Researcher: The target is a nucleotidyltransferase substrate binding protein of the TIGR01987 family, from Hydrotalea, or possibly one domain of it: MLNKQLALLRADFALLEEAMLQMEYSIQKCKHLIEMPVEAYTPEALEHIEAYTARFARLSDMYLKKIIRNIAVMEGYATNSFRETLELGSKLGFIANANILLEIRVFRNEIAHDYIPLLQSKIFVEVNRVLPYLLENIQTSKKYMVLNGWL

The starting design is a 74-residue minibinder: SREFMELAQEYMAGMVRELLGEEAAEEFVRELLENLPSFREALEGAEETDDEEDAILGEMFEMQEEFVRRKAAE

The predicted pose of the binder on its target:
Amino acid sequence: MLNKQLALLRADFALLEEAMLQMEYSIQKCKHLIEMPVEAYTPEALEHIEAYTARFARLSDMYLKKIIRNIAVMEGYATNSFRETLELGSKLGFIANANILLEIRVFRNEIAHDYIPLLQSKIFVEVNRVLPYLLENIQTSKKYMVLNGWL
Amino acid sequence: SREFMELAQEYMAGMVRELLGEEAAEEFVRELLENLPSFREALEGAEETDDEEDAILGEMFEMQEEFVRRKAAE
């Protein structure tokens, strides 16, 4: 009999890896913009920033809503709230920094909630600040899944 | 949970503070407390599902947007 939860975990992680490739492309397109004043941004730069922030939001949503829940379910914890999943991940070692993931969850909701232009420049700066922590947590979760033989 | 809503409030107020200053951020927080009962109840210890927490965040961001727009028009 196939393990439905393992199949779901593998399928969701494959989709996350595709999102990671898109995120990596946007990181490279925006890398030089991090050091530039916003007054110097061309319309092309703003387009790249839009893709970058949207791809961050999608990646964070996939990780927070699917990946860490999939791991918790594999460990026998089927009814976890988000907070409980973070506590479990810290305890078992599939989450490296739980507090920053709480911030990212709030921030992801902000990005999905299309806002006035005054807030958009702050969104790029905030992604730049938190993205390394998201990537670190994803890598920690990936290592955990590999060590357990699920990937 | 209360701790998550406190974090959300501080996050959103921080963005208002960067854009409009400390006094505006304090005013924004007062407006949240006065006008969003679900947020106030969560701070008082009411339990929410993850979906309910996301709904409260959505309302808080709507209020933040209106607040910033209103202040920009002044």

Where does it sit?

Modeller: Its first and fourth helices lie against a largely helical face of the target, mainly from Leu102 to Lys122, with Ser81 and Phe82 at one side. That face mixes hydrophobic and charged side chains. All structures and changes in binding here are computed, and none is measured.

Researcher: What does the first trial, Leu7→Phe/Phe61→Leu, do?

Modeller: Predicted affinity holds about level, so the start remains the current lead. Binder Phe7 keeps the target's Leu102 and Glu103 and adds Val106, while Leu61 covers the target's Asn109, Glu110 and His113 as the ring did. Binder Ala8 loses its contact and Tyr11 its hydrogen bond, so gains and losses may cancel.

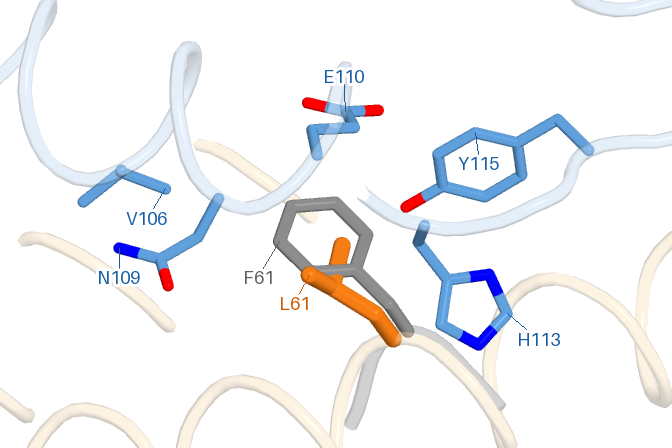
Phe61→Leu beside target Asn109, Glu110 and His113, with the old side chain gray, the new one orange and target residues blue. In every panel, a dashed line is a polar contact in that particular model; some don't hold up in repeat predictions, and the text doesn't count them.

Researcher: And Met15→Gln/Asp54→Ser/Val68→Ala?

Modeller: Predicted affinity falls. Binder position 15 trades packing on the target's Glu110, Leu119 and Lys122 for a hydrogen bond to Glu110. Ser54 hydrogen-bonds to target Arg105 but lacks the charge for aspartate's salt bridges to Arg105 and Arg108. Ala68 no longer reaches target Ile116. Any of these losses could matter.

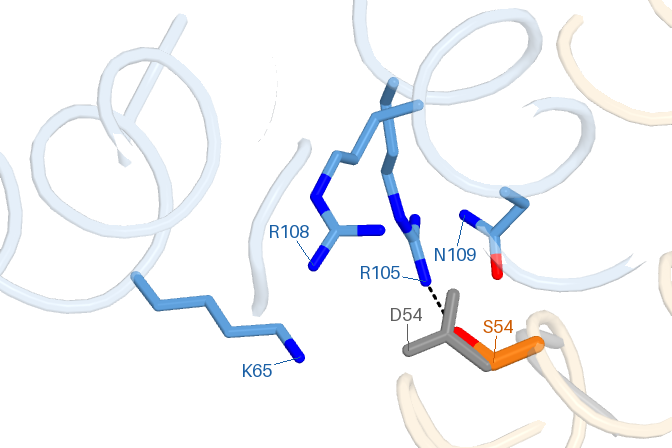
Asp54→Ser with target Arg105, Arg108 and Asn109.

Researcher: What about Phe4→Asp/Glu53→Ala?

Modeller: Again predicted affinity falls, and the binder's placement is uncertain. In the current lead, Phe4 rests on the target's Leu102, Arg105 and Val106, and Glu53 pairs with that same arginine. Losing both a hydrophobic cover and a salt bridge there is a plausible cause.

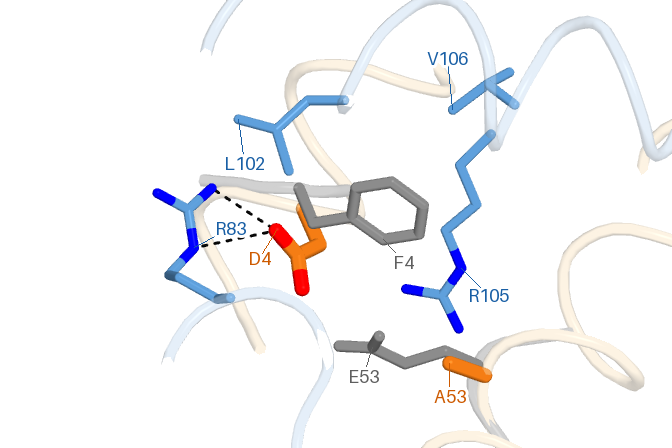
Phe4→Asp/Glu53→Ala near target Leu102, Arg105 and Val106.

Researcher: How does Ala8→Leu/Glu18→Leu/Ala72→Gly fare?

Modeller: Predicted affinity falls sharply, with no reliable bound structure. Leucine might crowd target Val106 where binder Ala8 fits, and at 18 it cannot keep the salt bridge to target Lys122. Binder Ala72 has no lasting contact, though glycine can loosen a helix.

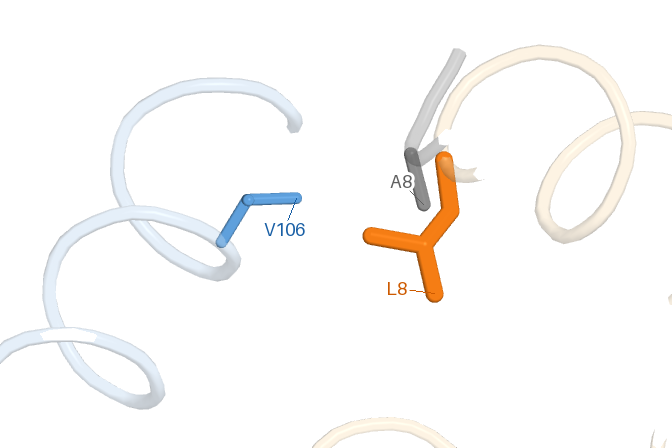
Ala8→Leu next to target Val106.

Researcher: Next is Tyr11→Lys/Glu65→Val.

Modeller: Predicted affinity rises, and this becomes the current lead. Binder Tyr11 lay on the target's Val106, Phe107 and Glu110; lysine instead forms a salt bridge with Glu103, despite the like charge of target Arg129 nearby. Val65 touches target Ile116 as glutamate did, but is a more hydrophobic partner. Either swap could supply the gain.

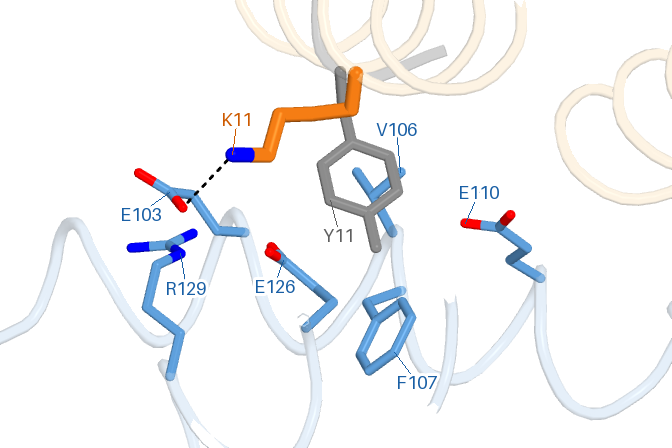
Tyr11→Lys among target Glu103, Val106, Phe107, Glu110 and Arg129.

Researcher: From there, what does Leu57→Val/Phe61→Tyr/Glu62→Leu give?

Modeller: A fall in predicted affinity. Binder Val57 still meets target Asn109, and position 62 only grazes target His113 either way. Tyr61 leaves the target's Val106 and Asn109 and reaches Asp114, while binder Phe4 loses target Leu102. Those shifts may account for it.

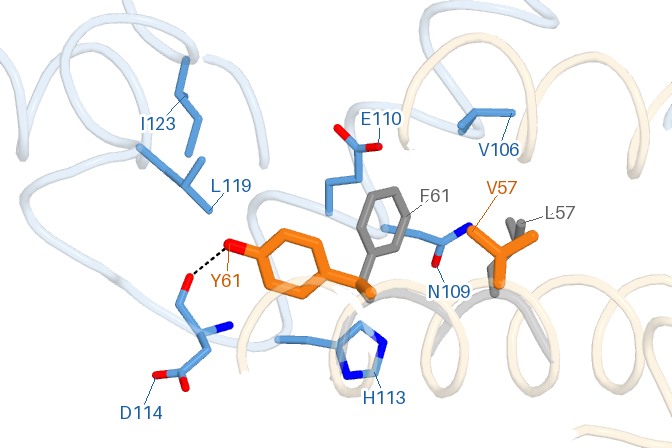
Phe61→Tyr/Leu57→Val with target Val106, Asn109, Glu110, His113 and Asp114.

Researcher: And Gly58→Arg/Arg69→Leu?

Modeller: Predicted affinity falls steeply, and the docking is doubtful. Binder Gly58 just brushes target His113, so there may be little room for arginine. The other swap replaces a side chain that lies against target Ile116.

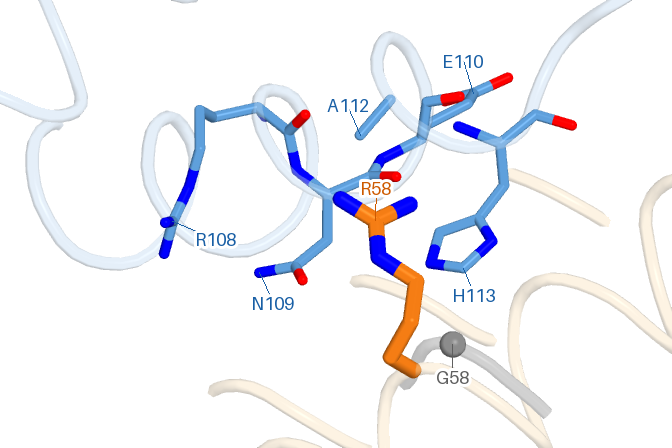
Gly58→Arg, laid onto the earlier design's pose, near target Asn109, Glu110 and His113.

Researcher: What happens with Met15→Trp/Asp50→Lys/Glu62→Ser?

Modeller: There is a large fall in predicted affinity, and no trustworthy pose. Binder Asp50 sits on the target's Ser81 and Phe82 and hydrogen-bonds to the Phe82 backbone, an acceptor role lysine's side chain cannot fill. Tryptophan may also be too bulky where Met15 meets the target's Leu119 and Lys122. Binder Glu62 has little contact to lose.

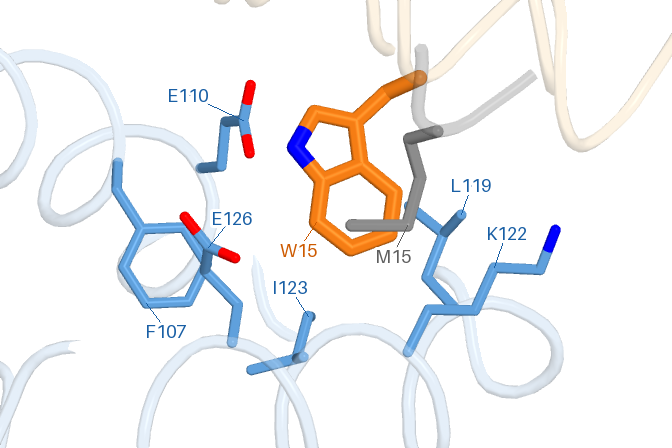
Met15→Trp beside target Phe107, Leu119, Lys122 and Ile123.

Researcher: How about Met12→Ile/Leu57→Glu/Phe61→Trp?

Modeller: Predicted affinity falls a long way, leaving the binding geometry unresolved. Binder Met12 has no regular target partner. Glu57 puts a charge where leucine packs against target Asn109, and Trp61 enlarges a ring already among the target's Val106, Asn109, Glu110 and His113. Either might disturb the fit.

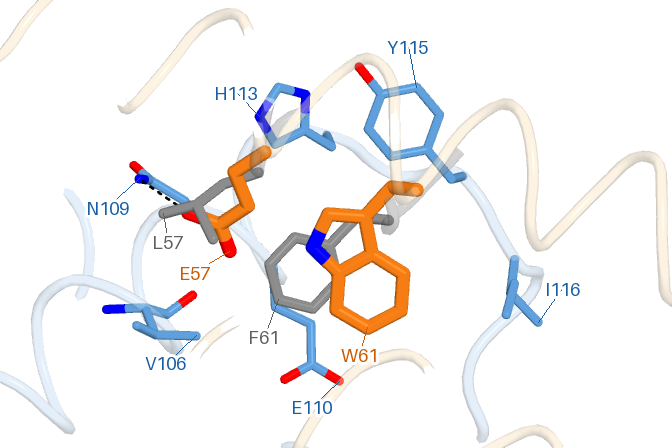
Phe61→Trp/Leu57→Glu with target Val106, Asn109, Glu110 and His113.

Researcher: And Glu53→Leu/Gly58→Asp?

Modeller: Predicted affinity falls heavily, with no dependable placement. Binder Leu53 cannot form a salt bridge with target Arg105, and Asp58 adds a charged side chain close to target His113. Both positions have fared poorly before, but always alongside other swaps.

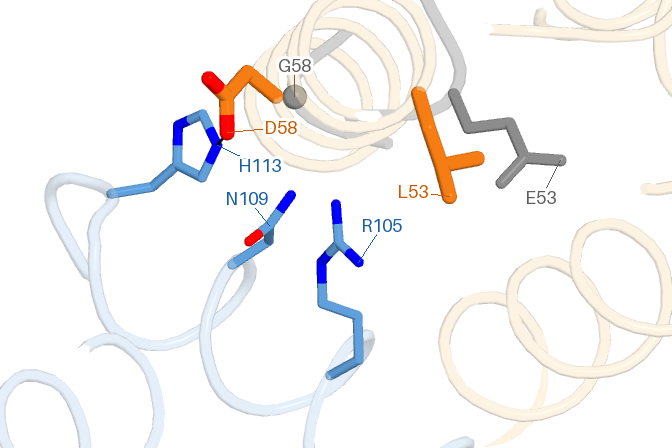
Gly58→Asp/Glu53→Leu near target Arg105, Asn109 and His113.

Researcher: What of Phe4→Gln/Glu18→Gln/Phe61→Met?

Modeller: Predicted affinity falls sharply. Binder Gln4 hydrogen-bonds to the target's Arg105 and Leu102 backbone but gives up Val106. Neutral Gln18 loses the salt bridge to target Lys122, and Met61 keeps only the target's Glu110 and His113. The new hydrogen bonds apparently cannot repay the lost packing and charge pairing.

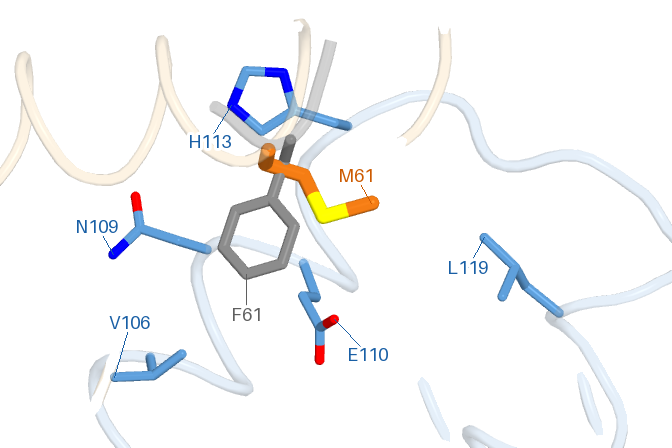
Phe61→Met with target Val106, Asn109, Glu110 and His113.

Researcher: What does Phe61→Lys/Gln64→Met do?

Modeller: Predicted affinity rises, making this the current lead. Where the ring only packed, binder Lys61 hydrogen-bonds to the backbone of the target's Val106 and Asn109 and lies against Ile111. Lysine suits such a spot, with a hydrocarbon stem and a tip that can donate to carbonyls. Binder Met64 lightly touches the target's Ile111 and Leu119, where glutamine grazed Glu110 and Leu119. Binder Met15 also shifts onto target Phe107, and Leu57 onto target Val106. The two swaps' shares cannot be separated.

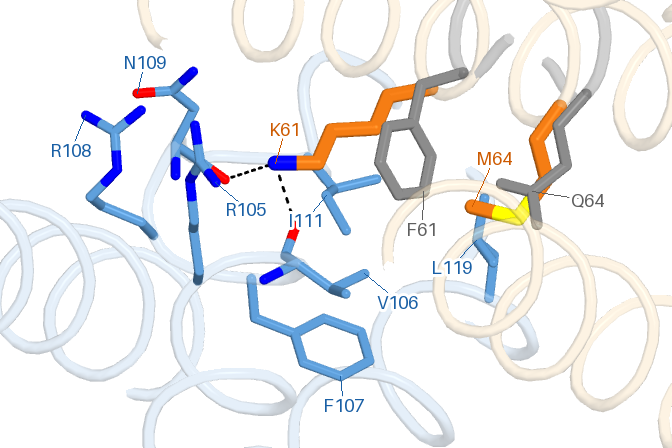
Phe61→Lys/Gln64→Met among target Val106, Asn109, Ile111 and Leu119.

Researcher: On that design, how does Phe4→Tyr/Glu53→Arg fare?

Modeller: Predicted affinity falls steeply, and the pose is unreliable. Binder Arg53 replaces the salt-bridge partner of target Arg105 with a like charge, which probably repels it. Tyr4 also adds a hydroxyl to the ring resting on the target's Arg105 and Val106.

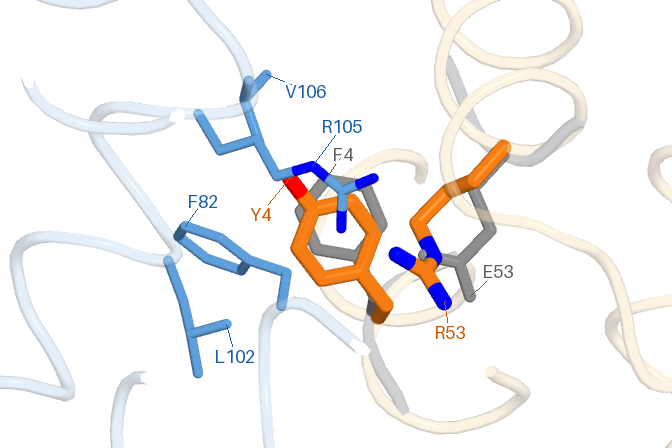
Phe4→Tyr/Glu53→Arg, laid onto the earlier design's pose, near target Leu102, Arg105 and Val106.

Researcher: And Lys61→Asp/Val65→Ile?

Modeller: Predicted affinity falls. Binder Asp61 loses lysine's hydrogen bonds to the target's Val106 and Asn109 backbone. It finds the backbone of target Glu110 instead, but sits near that residue's negative charge. Binder Ile65 packs more firmly on target Ile116 than valine did, so position 61 is the likelier cause.

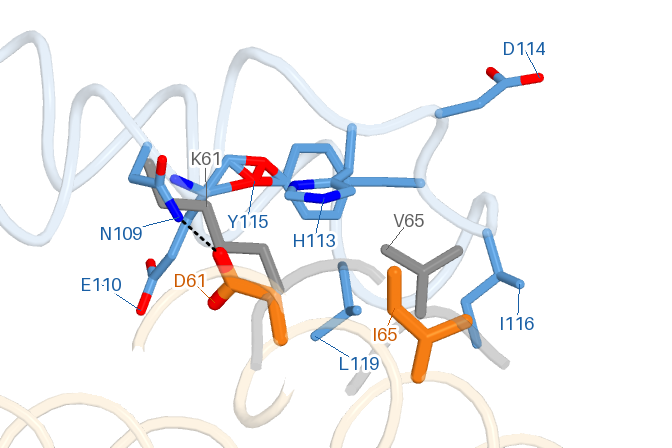
Lys61→Asp/Val65→Ile with target Asn109, Glu110, His113 and Ile116.

Researcher: Next is Phe4→Leu/Lys11→Tyr/Val65→Lys.

Modeller: The fall in predicted affinity is large. Binder Tyr11 packs on the target's Val106 and Glu126 but forfeits the salt bridges lysine makes in the current lead to Glu103 and Glu126. Leu4 keeps the ring's partners and adds target Leu102. Binder Lys65 meets target Ile116, while Val68 loses it. This fits a preference for lysine at 11 without isolating it.

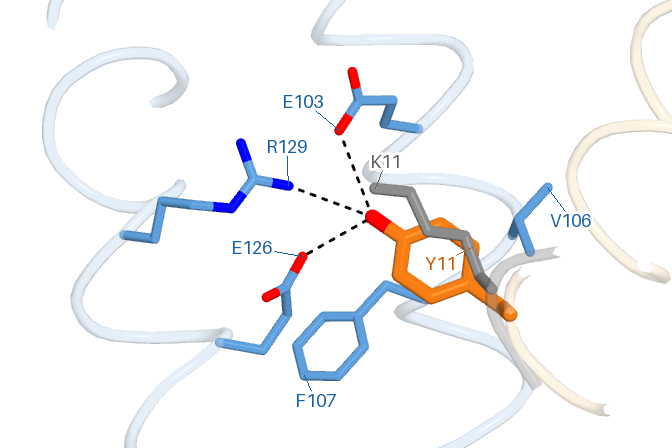
Lys11→Tyr among target Glu103, Val106, Glu126 and Arg129.

Researcher: What about Asp50→Tyr/Glu53→Asp?

Modeller: Predicted affinity falls far, and no convincing complex emerges. Binder Tyr50 puts a large ring where a small carboxylate bonds to the backbone of target Phe82. Asp53 keeps its charge but may be too short to pair well with target Arg105.

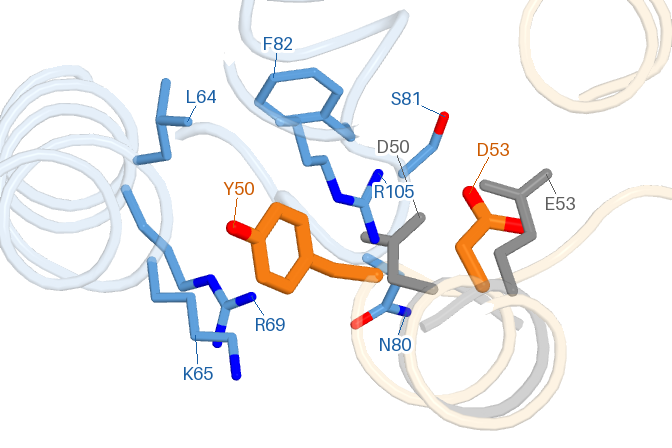
Asp50→Tyr/Glu53→Asp near target Ser81, Phe82 and Arg105.

Researcher: And Leu7→Gly/Leu19→Ile/Leu57→Val?

Modeller: Predicted affinity is essentially unchanged, so the current lead stays. Binder Ile19 keeps the target's Leu118, Leu119 and Lys122. Gly7 gives up the target's Leu102 and Glu103, and Val57 gives up Val106. Those contacts may be dispensable, or offset by new packing from binder Lys11, Glu18 and Lys61.

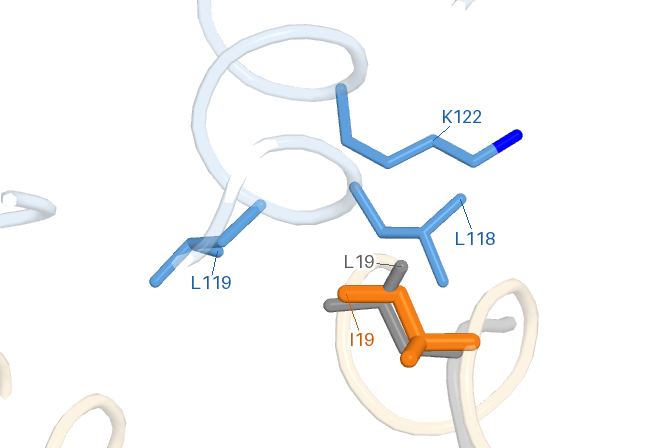
Leu19→Ile beside target Leu118, Leu119 and Lys122.

Researcher: What does Leu19→Ile/Met64→Ala give?

Modeller: A sharp fall in predicted affinity. This time binder Ile19 loses target Leu118, and Ala64 drops methionine's light touch on the target's Ile111 and Leu119. Since Ile19 is tolerated in the previous trial, suspicion falls on Ala64, though such small contact changes do not explain the size of the fall.

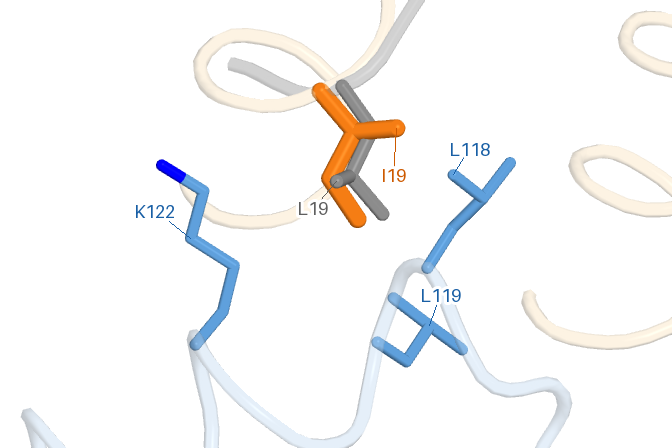
Leu19→Ile with target Leu118, Leu119 and Lys122.

Researcher: How does Glu18→Asp/Glu48→Lys/Val68→Ile fare?

Modeller: Predicted affinity rises, and all three swaps pass into the current lead. Binder Asp18 keeps the salt bridge to target Lys122 and now packs against it too. The larger Ile68 extends from target Ile116 to Leu119, and binder Arg69 gains a hydrogen bond to the backbone of target Asp114. Binder position 48, in a loop, has no lasting contact before or after. Closer packing may explain the gain, but no swap is tested alone.

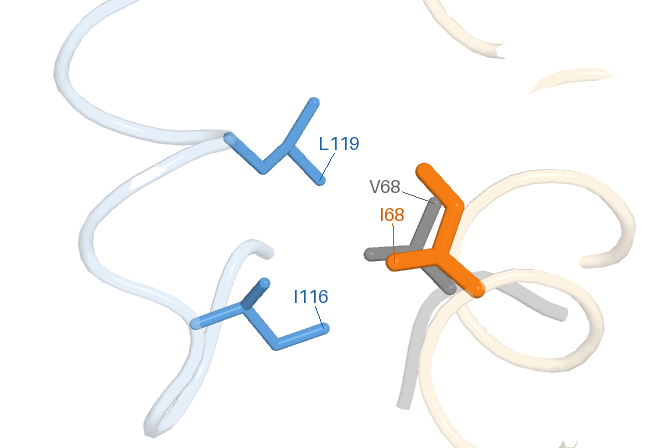
Val68→Ile against target Ile116 and Leu119.

Researcher: Which design is best overall?

Modeller: That last one, with predicted affinity far above the start and a confidently modelled interface. It carries Tyr11→Lys/Glu18→Asp/Glu48→Lys/Phe61→Lys/Gln64→Met/Glu65→Val/Val68→Ile.

Its sequence is: SREFMELAQEKMAGMVRDLLGEEAAEEFVRELLENLPSFREALEGAEKTDDEEDAILGEMKEMMVEFIRRKAAE

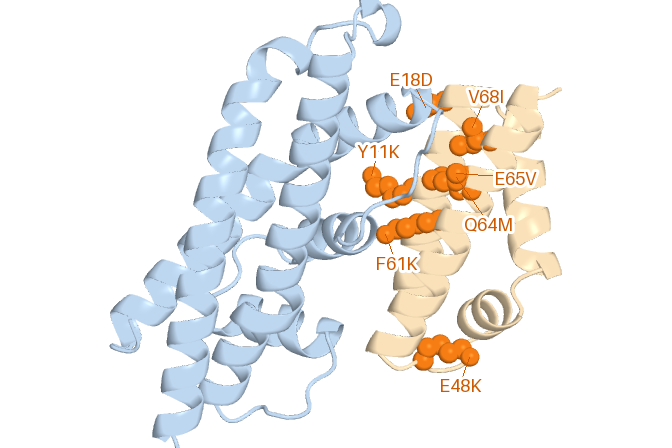
The whole final complex, with the target pale blue, the binder pale orange and side chains that differ from the start as orange spheres.

Researcher: So what does this target want from a binder?

Modeller: The predictions favor acids facing its basic residues: binder Glu53 and Asp54 at the target's Arg105 and Arg108, and an acid at 18 for target Lys122. Binder Asp50 supplies a hydrogen bond to the backbone of target Phe82. They also favor lysine at two binder positions, 11 to pair with target Glu103 and 61 to reach the backbone of the target's Val106 and Asn109.

Hydrophobic side chains carry the rest in the models. Binder Phe4 covers the target's Arg105 and Val106, Met15 meets target Phe107 and Ile123, and Leu19, Met64 and Ile68 pack against the patch formed by the target's Ile111, Ile116, Leu118 and Leu119. Binder positions 7 and 57 appear more forgiving of smaller residues.

The predictions argue against neutralizing or reversing those acids, replacing binder Phe4 or Gly58, shrinking Met64, or putting an acid or a larger ring at 61. Every trial combines swaps, so each of these preferences remains an inference.